Engineer: The target is a MarR family transcriptional regulator from Thermotogota: MKQPFERILREICFMVKVEGRKVLRDFGITPAQFDILQKIYFEGPKRPGELSVLLGVAKSTVTGLVKRLEADGYLTRTPDPADRRAYFLVITRKGEEVIEKVIERRENFIEKITSDLGKEKSSKILDYLKELKGVMERNFSKQ

The starting design is a 64-residue minibinder: MDLLEEMLKSLLEYAEEHDPELLKEFKEIIKRHGKVNSSLIIEMYEPSARYRREKYGNSAFSNF

Predicted structure:
């Protein structure tokens, strides 16, 4: 049985994601590096082992990705006060601006789309999307 | 200026410009520590991250 809801939703989410990430080409940041920046931006400083678990990749892979981000000034490290042999990865203002530019681009893209749809249609779609989100949240957390 | 002092200055300047309540939280954290060290800086990033989650949404959707 065909299920156009899943396909349309997946395609909408993909277009939003791709649009915001277009700015990454200007910074020379890979998707994996950006995922690291996002985790730290929204969750605070992280040890490499924590990022390894969160991203589902080896710690050595995290270390390699972070080395370039640090060299370009997007992250820095600071000693872990609980373990002298360890460090936290901390986002810099330069790193924060990358996240914020991606967000801004997504917001501007959606603003253009809702403007093209018109106020009435956009308001109705938003109301239904809020309802859909609520149903999904209840079912997502049951797992 | 050492790295921790630069980070402290940057955090305070951002909060002062954008969020008075965050600045208030920072000042309380600074008072408890009494000195600029990595422990102070790491703790200050917790309310910064909370502010961002409130403004832009939960980090669970950060794959965007």
């Amino acid at each position: 049985m065909k299920q156009p809801f899943e396909r349309i939703l997946r395609e909408i989410c993909f277009m939003v994601k791709v649009e915001g990430r277009k700015v990454l080409r200007d910074f020379g940041i890979t998707p994996a590096q950006f995922d690291i920046l996002q985790k730290i931006y929204f969750e605070g400083p992280k040890r490499p082992g924590e990022l390894s678990v969160l991203l589902g990749v080896a710690k050595s892979t995290v270390t390699g990705l972070v080395k370039r981000l640090e060299a370009d000034g997007y992250l820095t490290r600071t000693p872990d006060p609980a373990d002298r042999r360890a460090y936290f990865l901390v986002i810099t203002r330069k790193g924060e601006e990358v996240i914020e530019k991606v967000i801004e681009r997504r917001e501007n893209f959606i603003e253009k789309i809702t403007s093209d749809l018109g106020k009435e249609k956009s308001s109705k779609i938003l109301d239904y999307l809020k309802e859909l989100k609520g149903v999904m949240e209840r079912n997502f957390s049951k797992q | 200026m050492d790295l921790l002092e630069e980070m402290l200055k940057s955090l305070l300047e951002y909060a002062e410009e954008h969020d008075p309540e965050l600045l208030k939280e920072f000042k309380e954290i600074i008072k408890r520590h009494g000195k600029v060290n990595s422990s102070l800086i790491i703790e200050m990033y917790e309310p910064s991250a909370r502010y961002r989650r409130e403004k832009y949404g939960n980090s669970a959707f950060s794959n965007f």

How does it sit?

Analyst: All structures and binding outcomes here are computer predictions, not measurements. The binder's third helix supplies most of the interface, running from Ser38 and Ile42 near target Pro79 and Phe88 to Arg52, Arg53 and Tyr56 around target Phe42. Its first helix rests Met7 on target Thr76 and Val90, and its tail sets Phe64 against target Cys13, Val16, Lys17 and Arg106.

Engineer: What do L3K, S39A and R52N do together?

Analyst: Predicted affinity is far lower, so the start remains our baseline. Originally, binder Leu3 grazes target Thr76, Ser39 touches target Pro81, and Arg52 forms a salt bridge with target Glu96. The variant cannot be placed reliably, and no single substitution can be blamed.

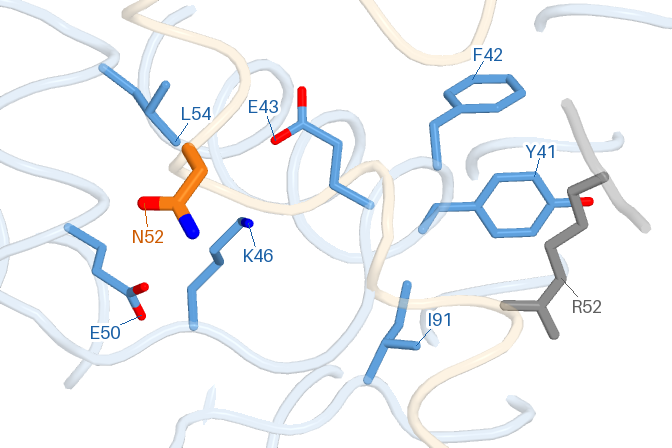
R52N is laid onto the earlier pose near target Tyr41 and Phe42, with the old side chain gray, the new one orange and target residues blue. Each close-up shows one of several predicted models, with close polar atoms joined by dashes; some don't hold up in repeat predictions, and the text doesn't count them.

Engineer: And Y56F?

Analyst: It is predicted to bind worse, so the binder keeps Tyr56. Either ring lies against target Tyr41, Phe42 and Ile103, and the contacts don't explain why the hydroxyl matters.

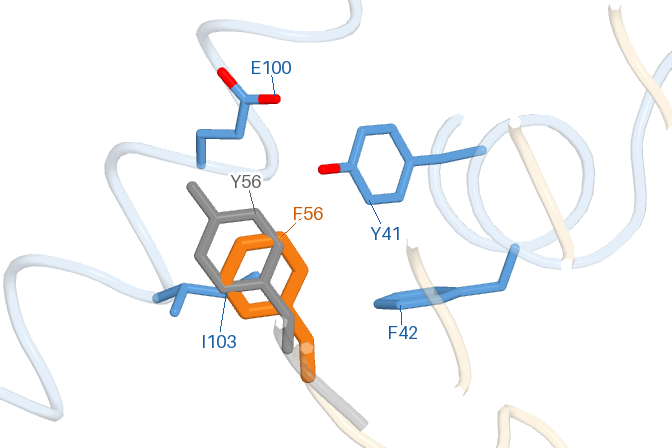
Y56F is shown with target Tyr41, Phe42 and Ile103.

Engineer: What about Y14R, in the first helix?

Analyst: Predicted affinity is about the same, and the baseline stands. Tyrosine only brushes target Arg93 and Glu100. Arginine forms a salt bridge with that glutamate but lies against the positive Arg93, so attraction and repulsion may cancel.

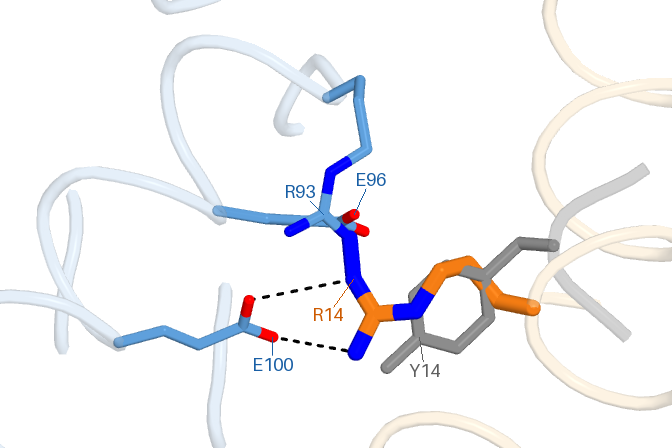
Y14R is shown with target Arg93, Glu96 and Glu100.

Engineer: How does L3H fare?

Analyst: This variant is predicted to bind better and becomes the baseline. Leucine hardly reaches target Thr76, whereas histidine rests against it and makes a hydrogen bond. A polar ring probably suits this hydroxyl-bearing strand residue better.

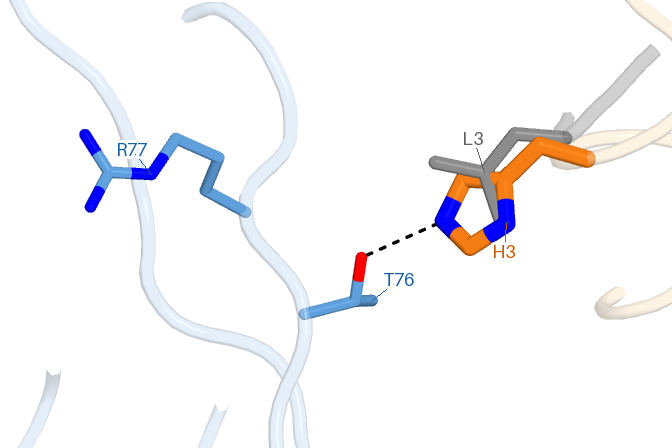
L3H appears beside target Thr76 and Arg77.

Engineer: What happens with M7S, I42R and S62A?

Analyst: Predicted affinity is far lower, and none is kept. Binder Ser7 loses methionine's contacts with target Thr76 and Val90. Binder Arg42 retains target Phe88 but gives up Thr78 and Pro81, while Ala62 in the tail loses a backbone hydrogen bond to target Gln38. Lost nonpolar packing is a plausible cause, though the effects can't be separated.

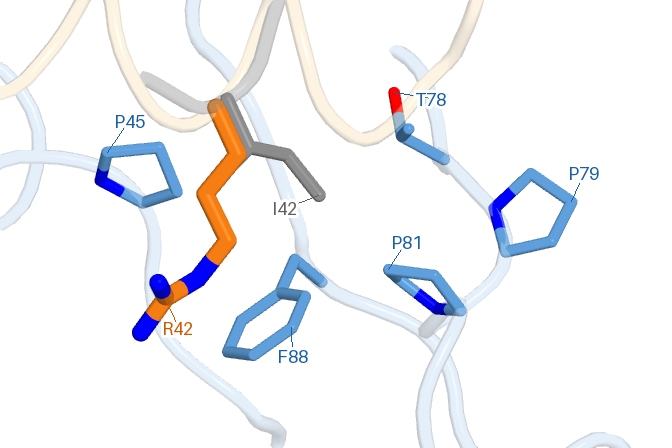
I42R is shown with target Thr78, Pro81 and Phe88.

Engineer: And F64L, at the tail's tip?

Analyst: Predicted binding is essentially unchanged, so phenylalanine stays. Leucine leaves target Cys13, Val16 and Lys17 for Phe34, Gln38, Phe42 and Ile103, perhaps trading one largely nonpolar patch for another.

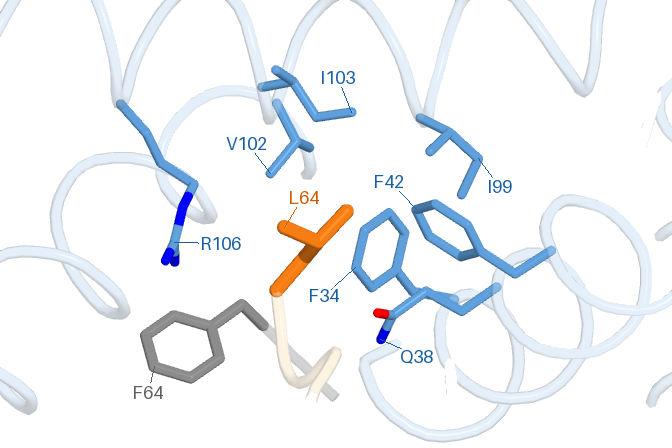
F64L appears among target Phe34, Gln38, Phe42 and Ile103.

Engineer: What does S62G do?

Analyst: It leaves predicted affinity about level and isn't adopted. Glycine loses contact with target Phe42 but preserves the hydrogen bond to target Gln38, which uses the binder's backbone and needs no side chain.

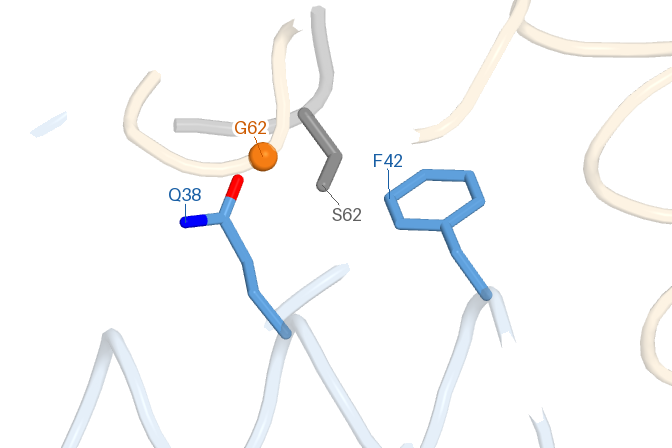
S62G is shown with target Gln38 and Phe42.

Engineer: How about H18K, S48Q and R52N?

Analyst: Predicted affinity is higher, and all three enter the baseline. Binder positions 18 and 48 previously have no lasting contact. Now Lys18 forms a salt bridge with target Glu100, though near Arg93, and binder Gln48 hydrogen-bonds to target Glu96. Binder Asn52 gives up arginine's salt bridge but hydrogen-bonds to the side chain and backbone of target Tyr41. The wider polar network may explain the gain, and R52N is evidently tolerable in this company.

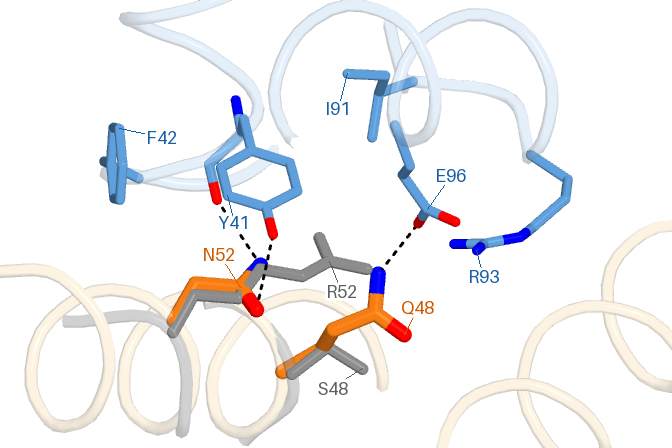
R52N and S48Q are shown with target Tyr41, Phe42 and Glu96.

Engineer: What does Y14R do on this baseline?

Analyst: Here it is predicted to bind better and is carried forward. The tyrosine, by now hydrogen-bonded to target Tyr41 and Glu100, gives way to an arginine that pairs with target Glu96 and bonds to the backbone of target Ile91. Binder Lys18 also gains a salt bridge to Glu96 and no longer crowds target Arg93. Changed neighbours probably explain why a previously neutral substitution now helps.

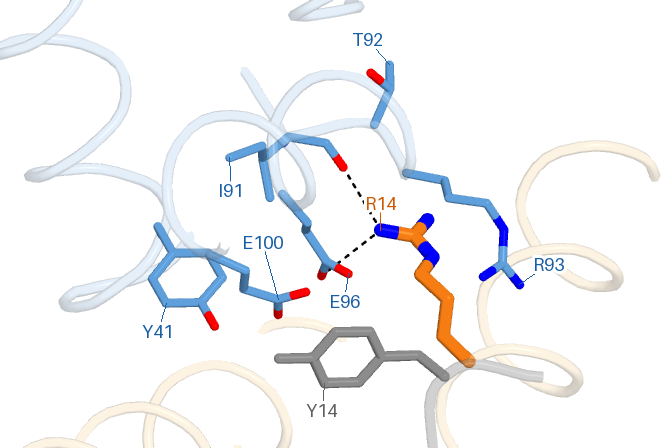
Y14R appears with target Ile91, Arg93 and Glu96.

Engineer: And S38I, I42V and Y45F, along the third helix?

Analyst: That variant is predicted to bind worse and is set aside. Without their hydroxyls, binder positions 38 and 45 lose hydrogen bonds to the target backbone at Pro79 and Ile91, respectively. The shorter valine misses target Thr78 and Pro81, and the first helix loses target Thr76. Any of these could contribute.

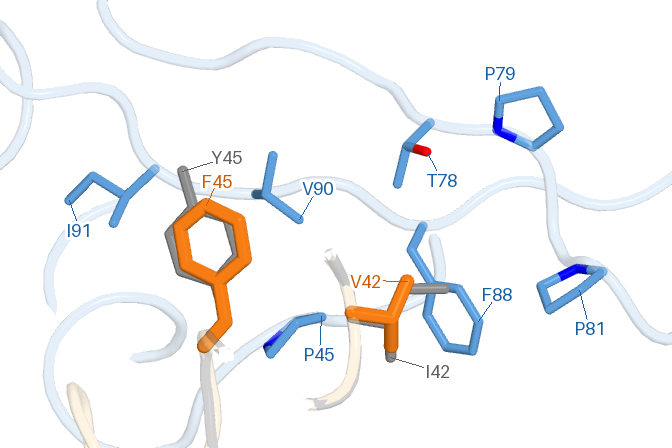
Y45F and I42V are shown with target Pro45, Phe88, Val90 and Ile91.

Engineer: How does F64L fare in the present setting?

Analyst: Predicted affinity is lower, so the binder retains Phe64. Leucine shifts to the same patch as before, but binder Arg14 also loses its hydrogen bond to target Ile91, and binder Asn63 its backbone bond to target Lys17. The cost may lie in those indirect losses.

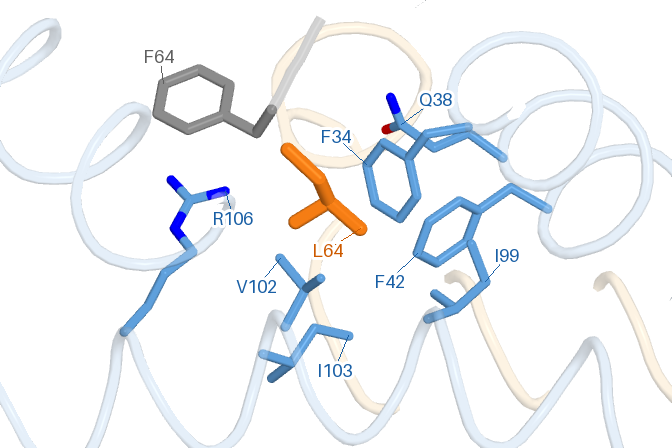
F64L is shown with target Phe34, Phe42, Ile103 and Arg106.

Engineer: What about E46R?

Analyst: The charge reversal is predicted to bind worse and is dropped. Glutamate only skims target Glu43 and Pro45, and arginine only skims target Pro45 and Phe88, so local contacts explain little. Elsewhere, binder Arg14 loses its bond to target Ile91 and binder Glu17 its salt bridge with target Arg93, which may matter more.

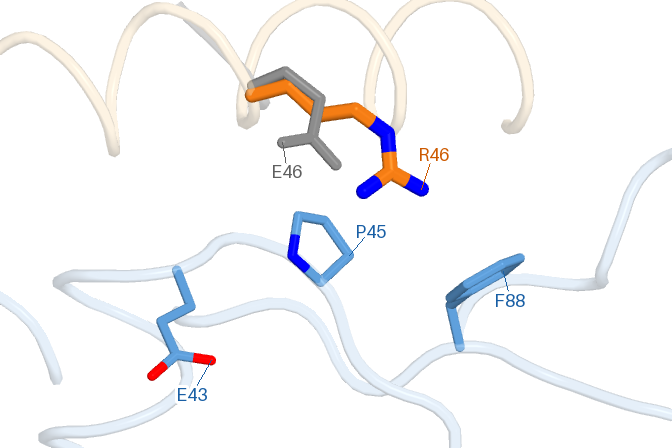
E46R appears near target Glu43, Pro45 and Phe88.

Engineer: And S38W, F61T and F64E?

Analyst: Predicted affinity is far lower, and the baseline holds. No dependable pose emerges. The variant removes binder Ser38's hydroxyl, Phe61's ring beside target Phe42, and Phe64's ring beside target Val16. Added bulk at 38 or added charge at 64 could each be costly.

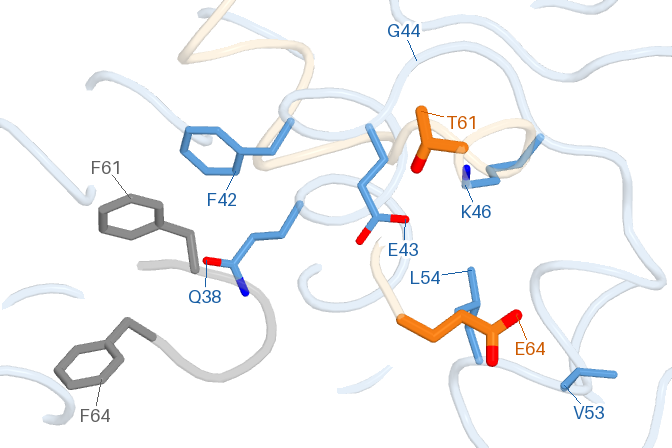
F64E and F61T are laid onto the earlier pose near target Gln38, Phe42 and Glu43.

Engineer: What of L4D, F61K and F64L?

Analyst: This variant is predicted to bind far worse and is discarded. Binder Leu4, which lightly touches target Thr78, becomes charged, and the tail loses its aromatic rings. With no reliable placement, the cause stays unresolved.

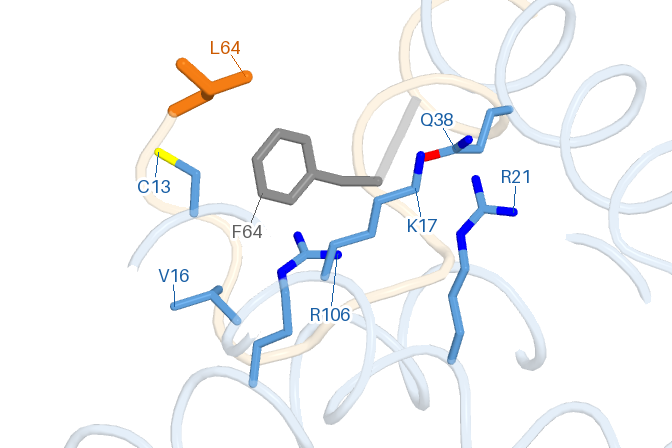
F64L is laid onto the earlier pose near target Cys13, Val16 and Lys17.

Engineer: How do M7L, P47A and F61K fare?

Analyst: Together they are predicted to bind better, giving a new baseline. Leucine keeps methionine's contact with target Thr76, binder position 47 has no lasting contact either way, and lysine gives up phenylalanine's contact with target Phe42. Binder Asn58 and Ser59 now meet that ring, and Ser59 hydrogen-bonds to target Arg106. The tail may settle better, and removing proline may steady the third helix, but neither effect is isolated.

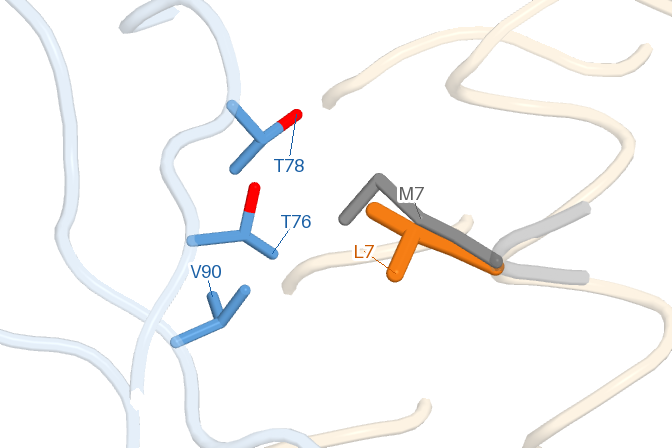
M7L is shown with target Thr76, Thr78 and Val90.

Engineer: And Q48S?

Analyst: Predicted affinity hardly moves, and glutamine stays. The shorter serine loses the hydrogen bond to target Glu96, while binder Ala49 gains contact with target Phe42. Either that bond is worth little or the new contact offsets it.

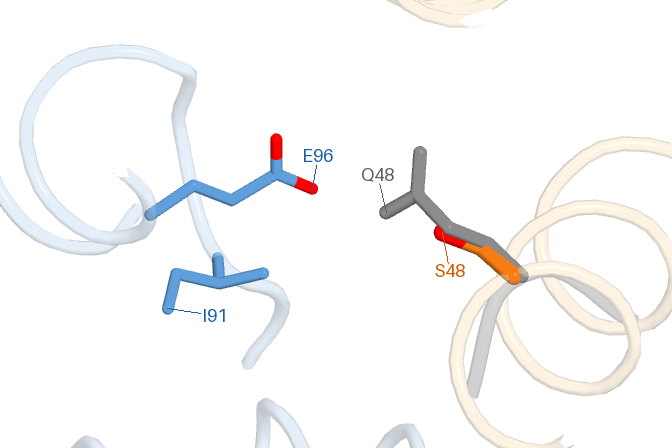
Q48S appears with target Ile91 and Glu96.

Engineer: What happens with E17D, A60L and F64W?

Analyst: The combination is predicted to bind far worse and isn't kept. Aspartate loses glutamate's salt bridge with target Arg93. Leucine meets target Glu43 instead of alanine's partners, Gln38, Lys39 and Phe42, and binder His3 loses its hold on target Thr76 and Arg77. Tryptophan preserves phenylalanine's contacts, which points toward the other substitutions without clearing it.

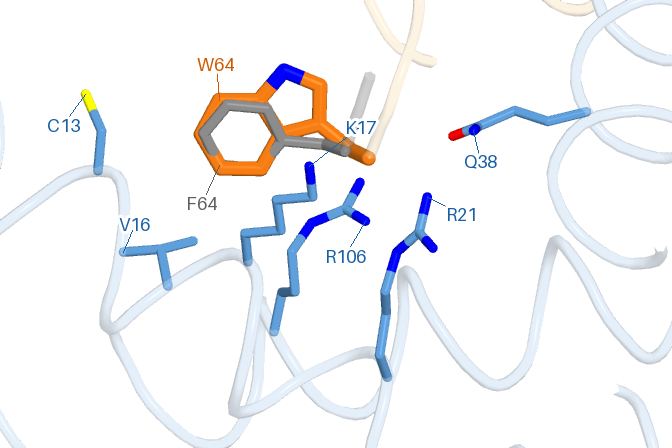
F64W is shown with target Cys13, Val16, Lys17 and Arg106.

Engineer: What does S38W do alone?

Analyst: Predicted affinity is far lower, so serine stays. It fits against target Pro79 and hydrogen-bonds to its backbone. Tryptophan probably is too bulky to do likewise, though there is no trustworthy pose to confirm that. This substitution could also account for the earlier loss alongside F61T and F64E.

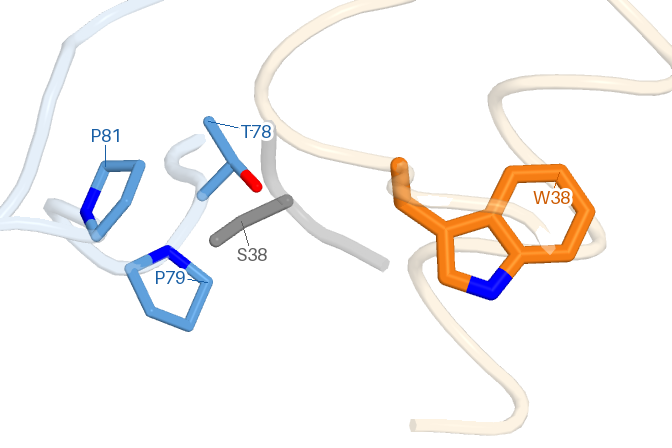
S38W is laid onto the earlier pose near target Thr78, Pro79 and Pro81.

Engineer: Which design comes out best overall?

Analyst: The one carrying L3H, M7L, Y14R, H18K, P47A, S48Q, R52N and F61K. It is predicted to bind far better than the start, with a confidently modelled interface. Its sequence is: MDHLEELLKSLLERAEEKDPELLKEFKEIIKRHGKVNSSLIIEMYEAQARYNREKYGNSAKSNF

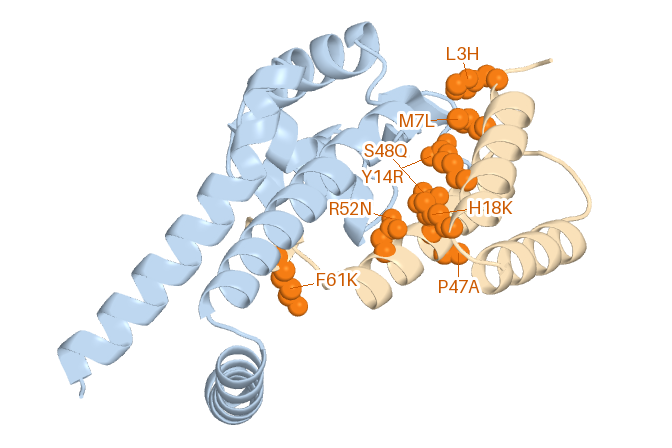
The final complex shows the target in pale blue and the binder in pale orange, with side chains that differ from the start as orange spheres.

Engineer: So what does this target want from a binder?

Analyst: Along the target's strands, the predictions favor hydrogen bonding combined with close packing: histidine at binder position 3, a small hydroxyl at 38, tyrosine at 45, and nonpolar side chains at 7 and 42. Around target Tyr41 and Phe42, they favor binder Tyr56, accompanied by Asn52, Arg53 and a small Ala60, with Phe64 reaching toward target Val16. They also favor matched charges, with binder Arg14 and Lys18 facing target Glu96 and Glu100, and binder Glu13 and Glu17 facing target Arg93.

Single substitutions argue against tryptophan at binder position 38, arginine at 46, phenylalanine at 56 and, depending on context, leucine at 64. Combined variants suggest, less firmly, avoiding shorter side chains at 7 and 17, arginine or valine at 42, and bulk at 60. As Y14R shows, whether the predictions favor a new charge can depend on the binder residues around it.